The binder covers a mostly helical surface of the target, where glutamates lie among aromatic and aliphatic side chains and loops run along the edge. The target is the pre-rRNA-processing protein TSR2 homolog from Strongyloidea, possibly just one domain of it, and the binder is a nanobody. Every structure and outcome here is computed, and nothing has been measured.

Target: MASETVYPQEWKQVVDRVIVSWSGYQLGVDFSSGGPETLAKDEWFKEVVAEYIFTARGLKAEDLEDWLNNVLYTEFNLILEDDSVYPTAVFFLEALGYV

Starting nanobody: QVQLVESGGGLVQAGGSLRLSCAASGFSHRPLLMAWYRQAPGKEREWVAAITHLRGVTKYADSVKGRFTISRDNAKNTVYLQMNSLKPEDTAVYYCYVLSKGTYWGQGTQVTVSA

The two are predicted to dock like this:
């Protein structure tokens, strides 16, 4: 039975590809910035990003940037200073429009 | 006004089981992820298990895989942690955690596993 909660697999695939390609984030994962469980956190991070962007109403790039920075800091002890968070947020929102 | 109400902690012998519950209310945006963390005396708080709201994807810390099961009841915004084959090293305060637009923590419930 289809769930009200299930977003298209195409959307999850886009989210995964963007996150895998996100060099500042991936460097943090490579150095275990979220502690011993960083890899497990990386897996649920992809799920949560996909869900939040798909289900949030009125989400603007600035709001998504703030949310991403908060999760990266609180869960991964990671502050990206390469100015990549905002463009990544914009890309997610634009990509959602084609799914 | 977000409230997290934890229950189910207690004292149990090694090899035993406990089931923790956490009921969440008062969110402006529904939970995205519900999780359990724990903190043993003199140690830093560590992540234990998480479950995502929509797809119900579960993830576990290596130290608890195969022994602990996280589950949820989305209608009640409640998360559960079934803890089996408990070991003395599982002794800690267990905290409910919710990620939504913000992050929220419960007050904690003590789990003590005696040898």
């Amino acid at each position: 039975m289809a769930s009200e909660t299930v977003y298209p697999q195409e959307w999850k695939q886009v989210v995964d590809r963007v996150i895998v390609s996100w060099s500042g984030y991936q460097l943090g994962v490579d150095f275990s910035s979220g502690g011993p469980e960083t890899l497990a956190k990386d897996e649920w991070f992809k799920e949560v990003v996909a869900e939040y962007i798909f289900t949030a109403r009125g989400l603007k790039a600035e709001d998504l940037e703030d949310w991403l920075n908060n999760v990266l800091y609180t869960e991964f002890n990671l502050i990206l200073e390469d100015d990549s968070v905002y463009p990544t947020a914009v890309f997610f929102l634009e990509a959602l429009g084609y799914v | 006004q977000v409230q997290l109400v934890e229950s189910g902690g207690g004292l149990v012998q090694a090899g035993g089981s406990l089931r923790l519950s956490c009921a969440a209310s008062g969110f402006s945006h529904r939970p995205l992820l519900m999780a359990w963390y724990r903190q043993a005396p003199g140690k830093e708080r560590e992540w234990v298990a998480a479950i995502t709201h929509l797809r119900g994807v579960t993830k576990y810390a290596d130290s608890v895989k195969g022994r602990f099961t996280i589950s949820r009841d989305n209608a009640k915004n409640t998360v559960y942690l079934q803890m089996n084959s408990l070991k003395p090293e599982d002794t800690a305060v267990y905290y409910c955690y919710v990620l939504s637009k913000g992050t929220y923590w419960g007050q904690g419930t003590q789990v003590t596993v005696s040898a």

Numbering runs sequentially along each chain, with no antibody scheme. Mutations are always in the nanobody, and each round builds on the running best and is compared with it.

## Round 1: positions 57 and 101

What happens when Val57 goes to Lys in CDR2 and Lys101 to Asp in CDR3? The variant is far less likely to bind, by the model, and has no reliable pose. Val57 rests against the target's Glu47, while Lys101 only grazes its Tyr52 and Trp67. Lysine beside a glutamate looks attractive, but without a pose the contacts cannot show which mutation does the harm.

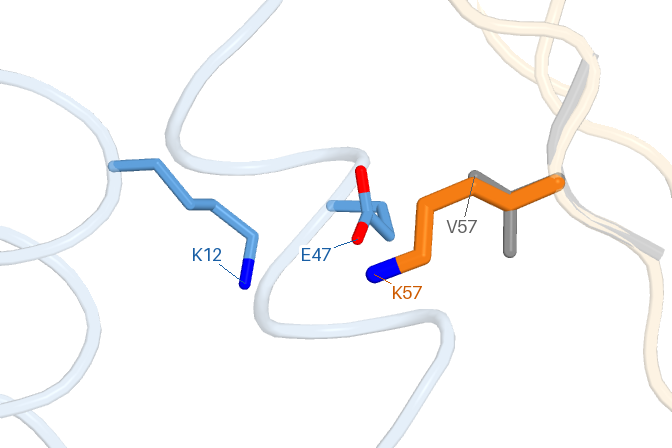
Val57 to Lys, overlaid on the earlier pose near target Lys12 and Glu47, with the old side chain gray, the new one orange and target residues blue. Throughout, dashed lines are the polar contacts of just the one model drawn; some don't hold up in repeat predictions, and the text doesn't count them.

## Round 2: positions 33 and 59

How does the design fare with Leu33 to Ile in CDR1 and Lys59 to Glu in CDR2? It becomes a far poorer predicted binder, with no dependable placement. Leu33 lies on the target's Trp44 and Val48, and Lys59 touches Trp44 and forms a salt bridge with Glu43. Reversing that charge plausibly brings repulsion, though isoleucine's different shape may also contribute.

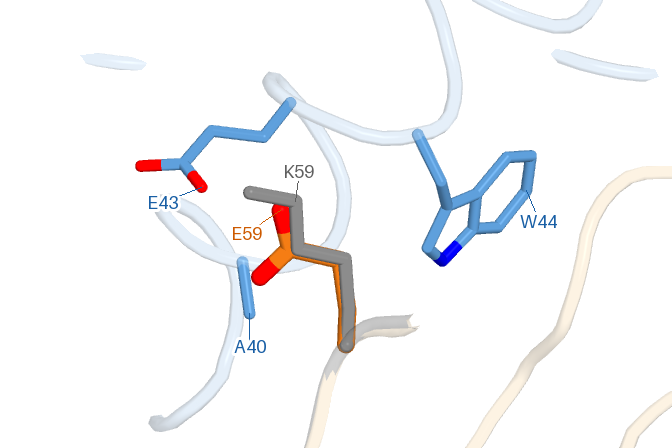
Lys59 to Glu, overlaid on the earlier pose beside target Ala40, Glu43 and Trp44.

## Round 3: positions 57 and 99

What if Val57 to Lys is paired with Leu99 to Tyr in CDR3? The modelled interaction gets much weaker, and the pose is uncertain. Leu99 sits against the target's Trp67 and Val71, where tyrosine may be too bulky. Lys57 is also suspect, being shared with round 1, but neither mutation is tested alone.

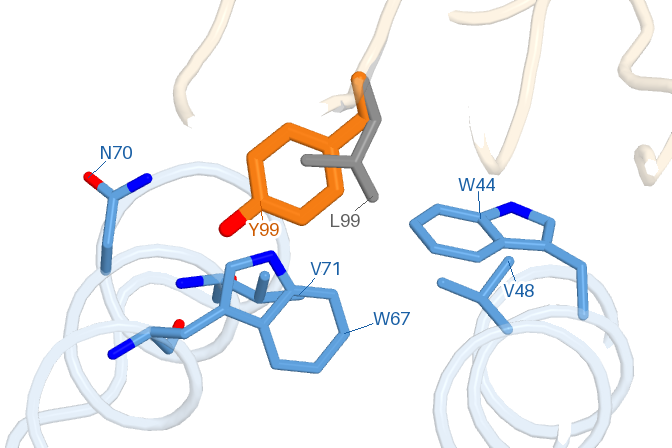
Leu99 to Tyr, overlaid on the earlier pose among target Trp44, Val48, Trp67, Asn70 and Val71.

## Round 4: position 54

What does Leu54 to Lys do in CDR2? By the model, binding becomes far less likely, and no trustworthy pose emerges. Leu54 leans on the target's Thr5 and Glu51, and its backbone hydrogen-bonds to Glu51. The site seems to prefer a compact nonpolar group to a flexible charge, despite the nearby acid.

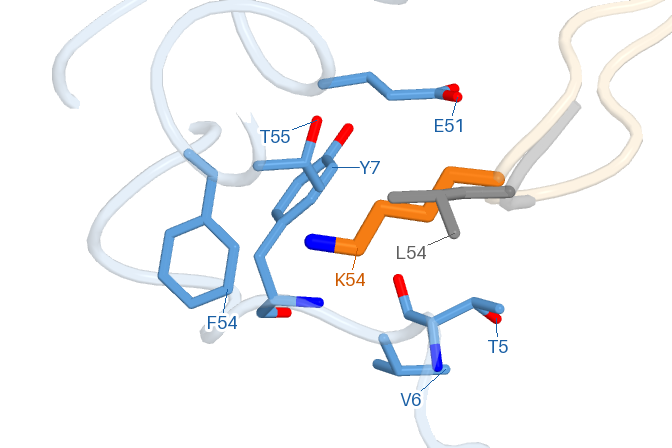
Leu54 to Lys, overlaid on the earlier pose near target Thr5, Tyr7, Glu51 and Phe54.

## Round 5: positions 30 and 55

Where do Arg30 to Pro in CDR1 and Arg55 to Leu in CDR2 lead? They give a poorer predicted binder. Arg30 only brushes the target's Thr55, and proline makes no lasting contact. Arg55 lies against the target's Tyr7 and forms a salt bridge with Glu47, whereas leucine hardly reaches either. That loss is the likelier cause, although proline could also distort CDR1. The starting design remains the running best.

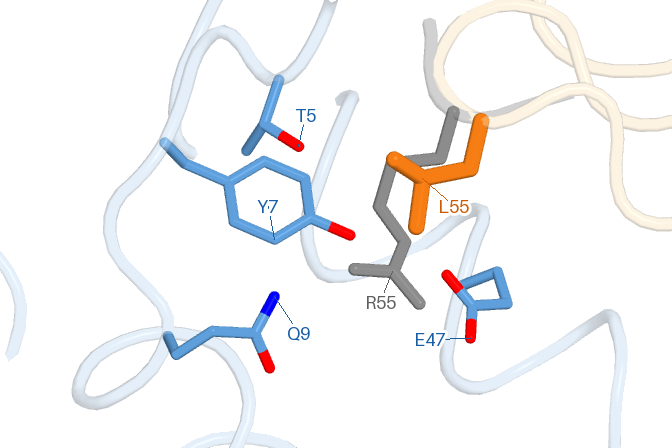
Arg55 to Leu, with target Thr5, Tyr7, Gln9 and Glu47.

## Round 6: position 97

What follows from Tyr97 to His in CDR3? The modelled interaction gets stronger, and this variant becomes the running best. Both rings touch and hydrogen-bond to the target's Glu75, so the local contacts do not explain the gain. Elsewhere, the nanobody's Arg30 and His53 engage the target's Glu51, and its Thr103 meets Thr74. The smaller ring may let the nanobody settle differently.

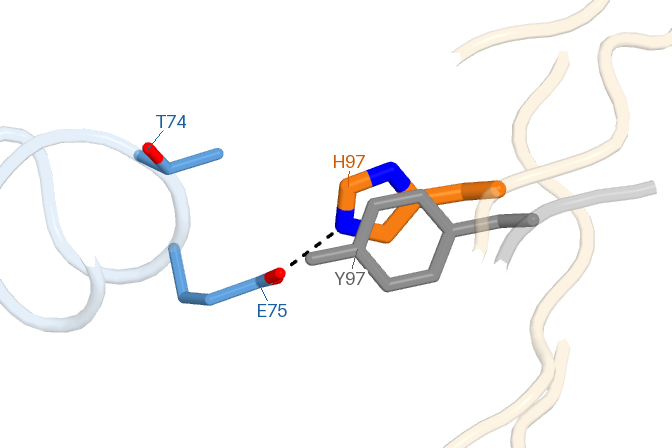
Tyr97 to His, with target Thr74 and Glu75.

## Round 7: positions 57 and 103

How do Val57 to Thr in CDR2 and Thr103 to Ile in CDR3 affect the design? It is now more likely to bind, by the model, and both mutations carry forward. Threonine has roughly valine's shape and keeps its contact with the target's Glu47, while adding a hydrogen bond to it. Ile103 still touches the target's Thr74 and also reaches Asn70, offering more nonpolar surface to that helix. Either or both could account for the gain.

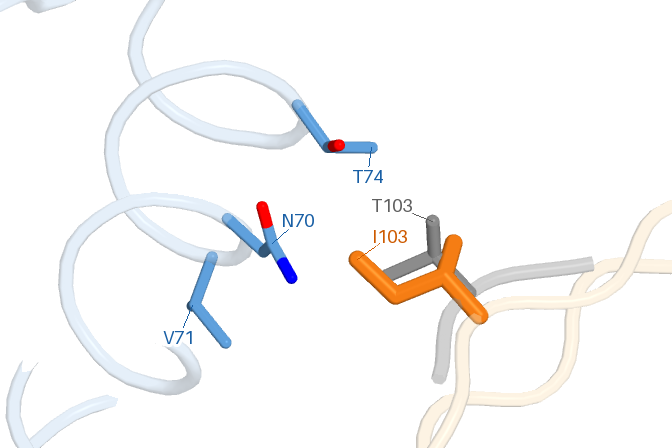
Thr103 to Ile, with target Asn70, Val71 and Thr74.

## Round 8: positions 59 and 99

What comes of Lys59 to Tyr together with Leu99 to Ile? The result is a better predicted binder and the new running best. By this stage Lys59 touches the target's Ala40, Glu43 and Trp44 without a salt bridge. Tyrosine keeps the Glu43 and Trp44 contacts and hydrogen-bonds to Glu47, suiting a patch that is both aromatic and acidic.

At position 99, the target partners shift from Trp44 and Val71 to Trp44 and Glu75. The nanobody's framework Tyr37 also gains a hydrogen bond to the target's Lys41, and Arg30 and His53 engage its Glu4. The two mutations' contributions cannot be separated.

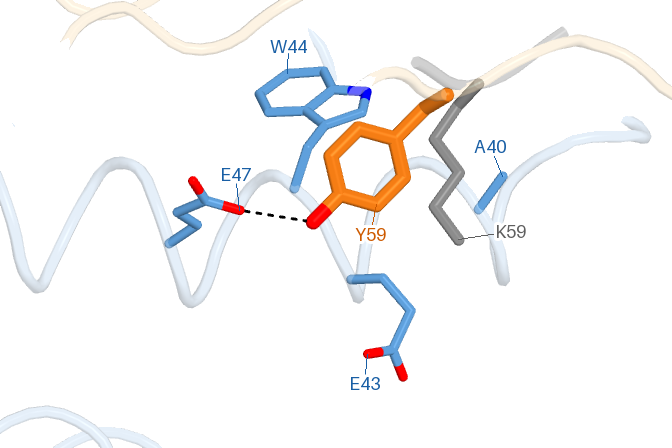
Lys59 to Tyr, with target Ala40, Glu43, Trp44 and Glu47.

## Round 9: position 30

Does Arg30 to Lys make a difference? Predicted binding stays about the same, so the running best keeps arginine. Arg30 forms a salt bridge with the target's Glu4, while lysine finds no stable partner. This bridge to a loop near the chain's end apparently adds little.

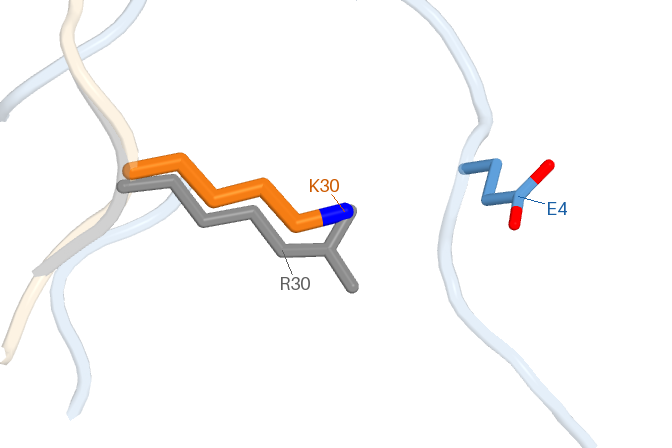
Arg30 to Lys, with target Glu4.

## Round 10: positions 55 and 103

What is the effect of Arg55 to Tyr with Ile103 to Tyr? The modelled interaction weakens sharply. Arg55 spans the target's Val6, Tyr7 and Glu47, hydrogen-bonding to Tyr7's side chain and backbone. Tyrosine still touches Val6 and Tyr7 but loses those bonds and the Glu47 contact.

Tyr103 keeps the target's Asn70 and Val71 and bonds to the Val71 backbone, but leaves Thr74. Together with round 5, this suggests that arginine's reach and hydrogen-bond donors matter, though neither round isolates it.

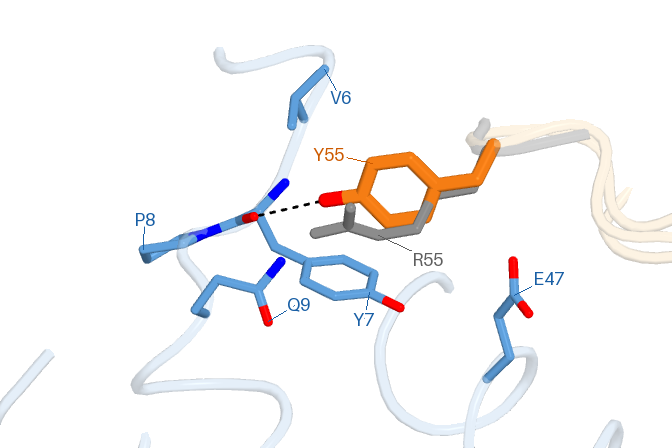
Arg55 to Tyr, with target Val6, Tyr7, Pro8, Gln9 and Glu47.

## Round 11: position 30

And Arg30 to Val? The variant is about as likely to bind as the running best, by the model, and is not adopted. Valine gives up the salt bridge to the target's Glu4 and just skims Glu51, while the nanobody's His29 picks up the target's Thr55. Position 30 seems to need neither charge nor length.

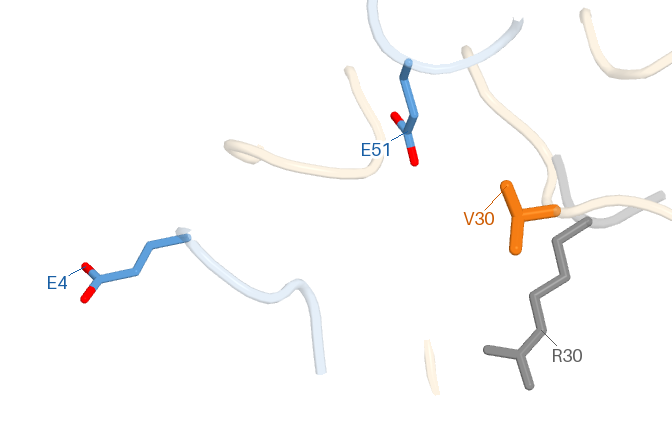
Arg30 to Val, with target Glu4 and Glu51.

## Round 12: position 99

How does Ile99 to Ser turn out? It makes a far poorer predicted binder. Isoleucine presses against the target's Trp44 and Glu75, whereas the short, polar serine keeps no consistent contact. The bond from the nanobody's Tyr37 to the target's Lys41 also disappears. Either lost bulk or added polarity could be responsible.

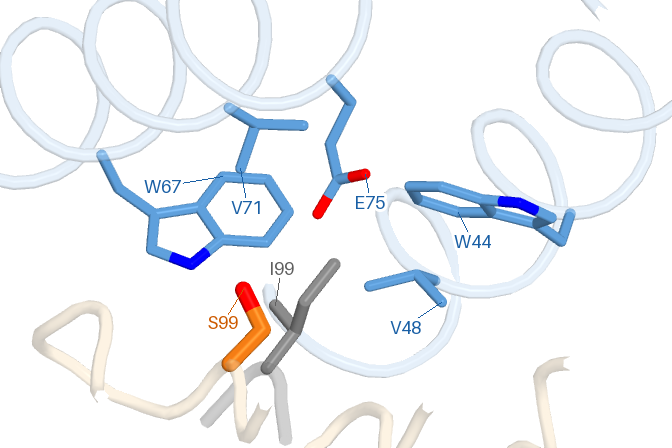
Ile99 to Ser, with target Trp44, Val48, Trp67, Val71 and Glu75.

## Round 13: position 99

What about Ile99 to Ala? Here too the modelled interaction gets much weaker. Alanine loses the contacts with the target's Trp44 and Glu75, and Tyr37 again lets go of the target's Lys41. Since alanine is nonpolar, missing volume is the better explanation for both rounds.

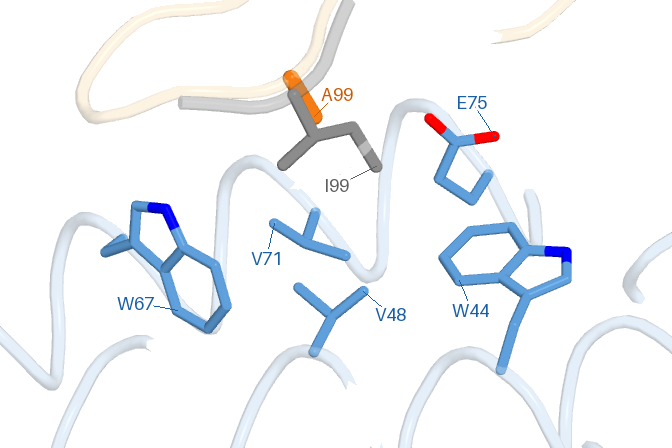
Ile99 to Ala, with target Trp44, Val48, Trp67, Val71 and Glu75.

## Round 14: position 53

What changes with His53 to Asn in CDR2? The predicted strength of binding hardly moves, and histidine stays. His53 touches and hydrogen-bonds to the target's Glu4, and asparagine does the same with Glu51. Trading one glutamate for another appears to be an even exchange.

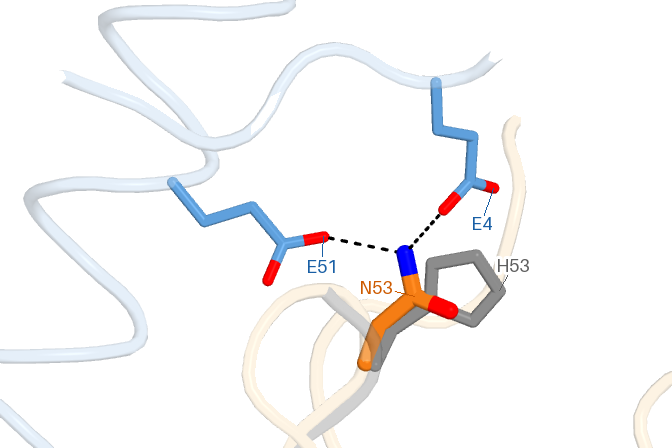
His53 to Asn, with target Glu4 and Glu51.

## Round 15: positions 33 and 54

What do Leu33 to Phe and Leu54 to Phe bring? The design is less likely to bind, by the model. Phe33 retains the target's Trp44 and Val48. Phe54 retains Val6 and Glu51, including the backbone bond, and swaps Glu4 for Tyr7. Elsewhere, the nanobody's Leu32 loses the target's Trp67, Tyr37 loses Lys41, and His53 loses its bond to Glu4. One or both larger rings may be pushing neighbours out of place.

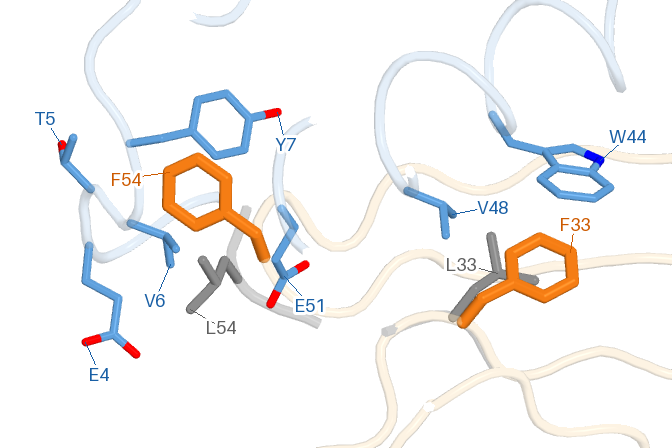
Leu54 to Phe and Leu33 to Phe, with target Glu4, Val6, Tyr7, Trp44, Val48 and Glu51.

## Round 16: positions 52 and 59

How does the nanobody respond to Thr52 to Asn and Tyr59 to Ile, both in CDR2? Its modelled interaction becomes far weaker. Thr52 and Tyr59 each hydrogen-bond to the target's Glu47. Asn52 scarcely meets that glutamate, and Ile59, which has no hydroxyl, touches the target's Ala40 and Trp44 only. Stripping Glu47 of these partners is a plausible cause, though the blame cannot be divided.

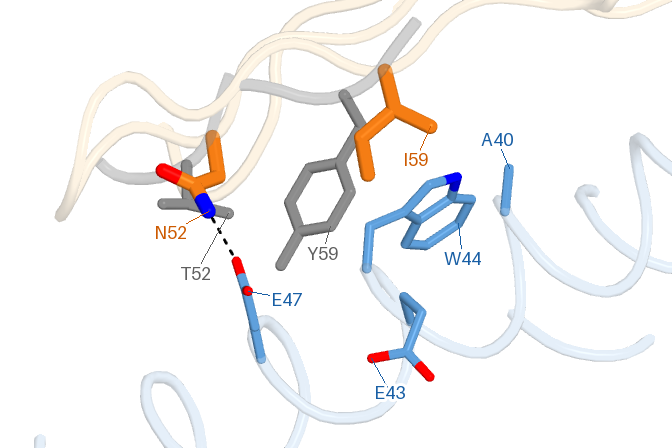
Tyr59 to Ile and Thr52 to Asn, with target Ala40, Glu43, Trp44 and Glu47.

## What this target wants

The best design is the one from round 8, carrying Val57 to Thr, Lys59 to Tyr, Tyr97 to His, Leu99 to Ile and Thr103 to Ile. It is a far better predicted binder than the start, and its interface is modelled with confidence.

Final nanobody: QVQLVESGGGLVQAGGSLRLSCAASGFSHRPLLMAWYRQAPGKEREWVAAITHLRGTTYYADSVKGRFTISRDNAKNTVYLQMNSLKPEDTAVYYCHVISKGIYWGQGTQVTVSA

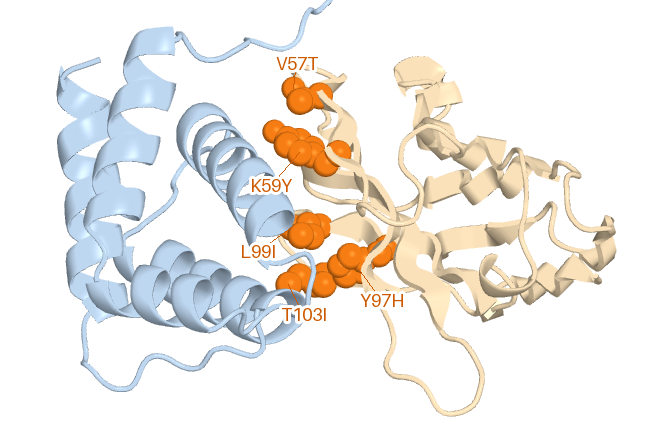
The final complex, with the target pale blue, the nanobody pale orange and side chains that differ from the start as orange spheres.

The predictions favor nonpolar cover for the target's Trp44 and Val48, supplied by the nanobody's Leu32, Leu33, Trp47 and Ile99. Position 99 has the clearest need for a sizeable aliphatic side chain. Leucine suits position 54, and the isoleucine at 103 lies along the target's Asn70, Val71 and Thr74.

Around this core, they favor neutral hydrogen-bond donors facing the glutamates. The hydroxyls of Thr52, Thr57 and Tyr59 meet the target's Glu47, while His97 and Tyr37 meet its Glu75. Arg55 is worth keeping for its reach from the target's Tyr7 to Glu47, whereas positions 30 and 53 tolerate the single substitutions tried.

The predictions argue most directly against small residues at 99 and lysine at 54. Paired mutations also cast doubt on lysine at 57, glutamate or isoleucine at 59, asparagine at 52, replacing Arg55, and aromatic rings at 33, 54, 99 or 103. On this acidic surface, the model appears to reward fit and well-placed hydrogen bonds more than added positive charge.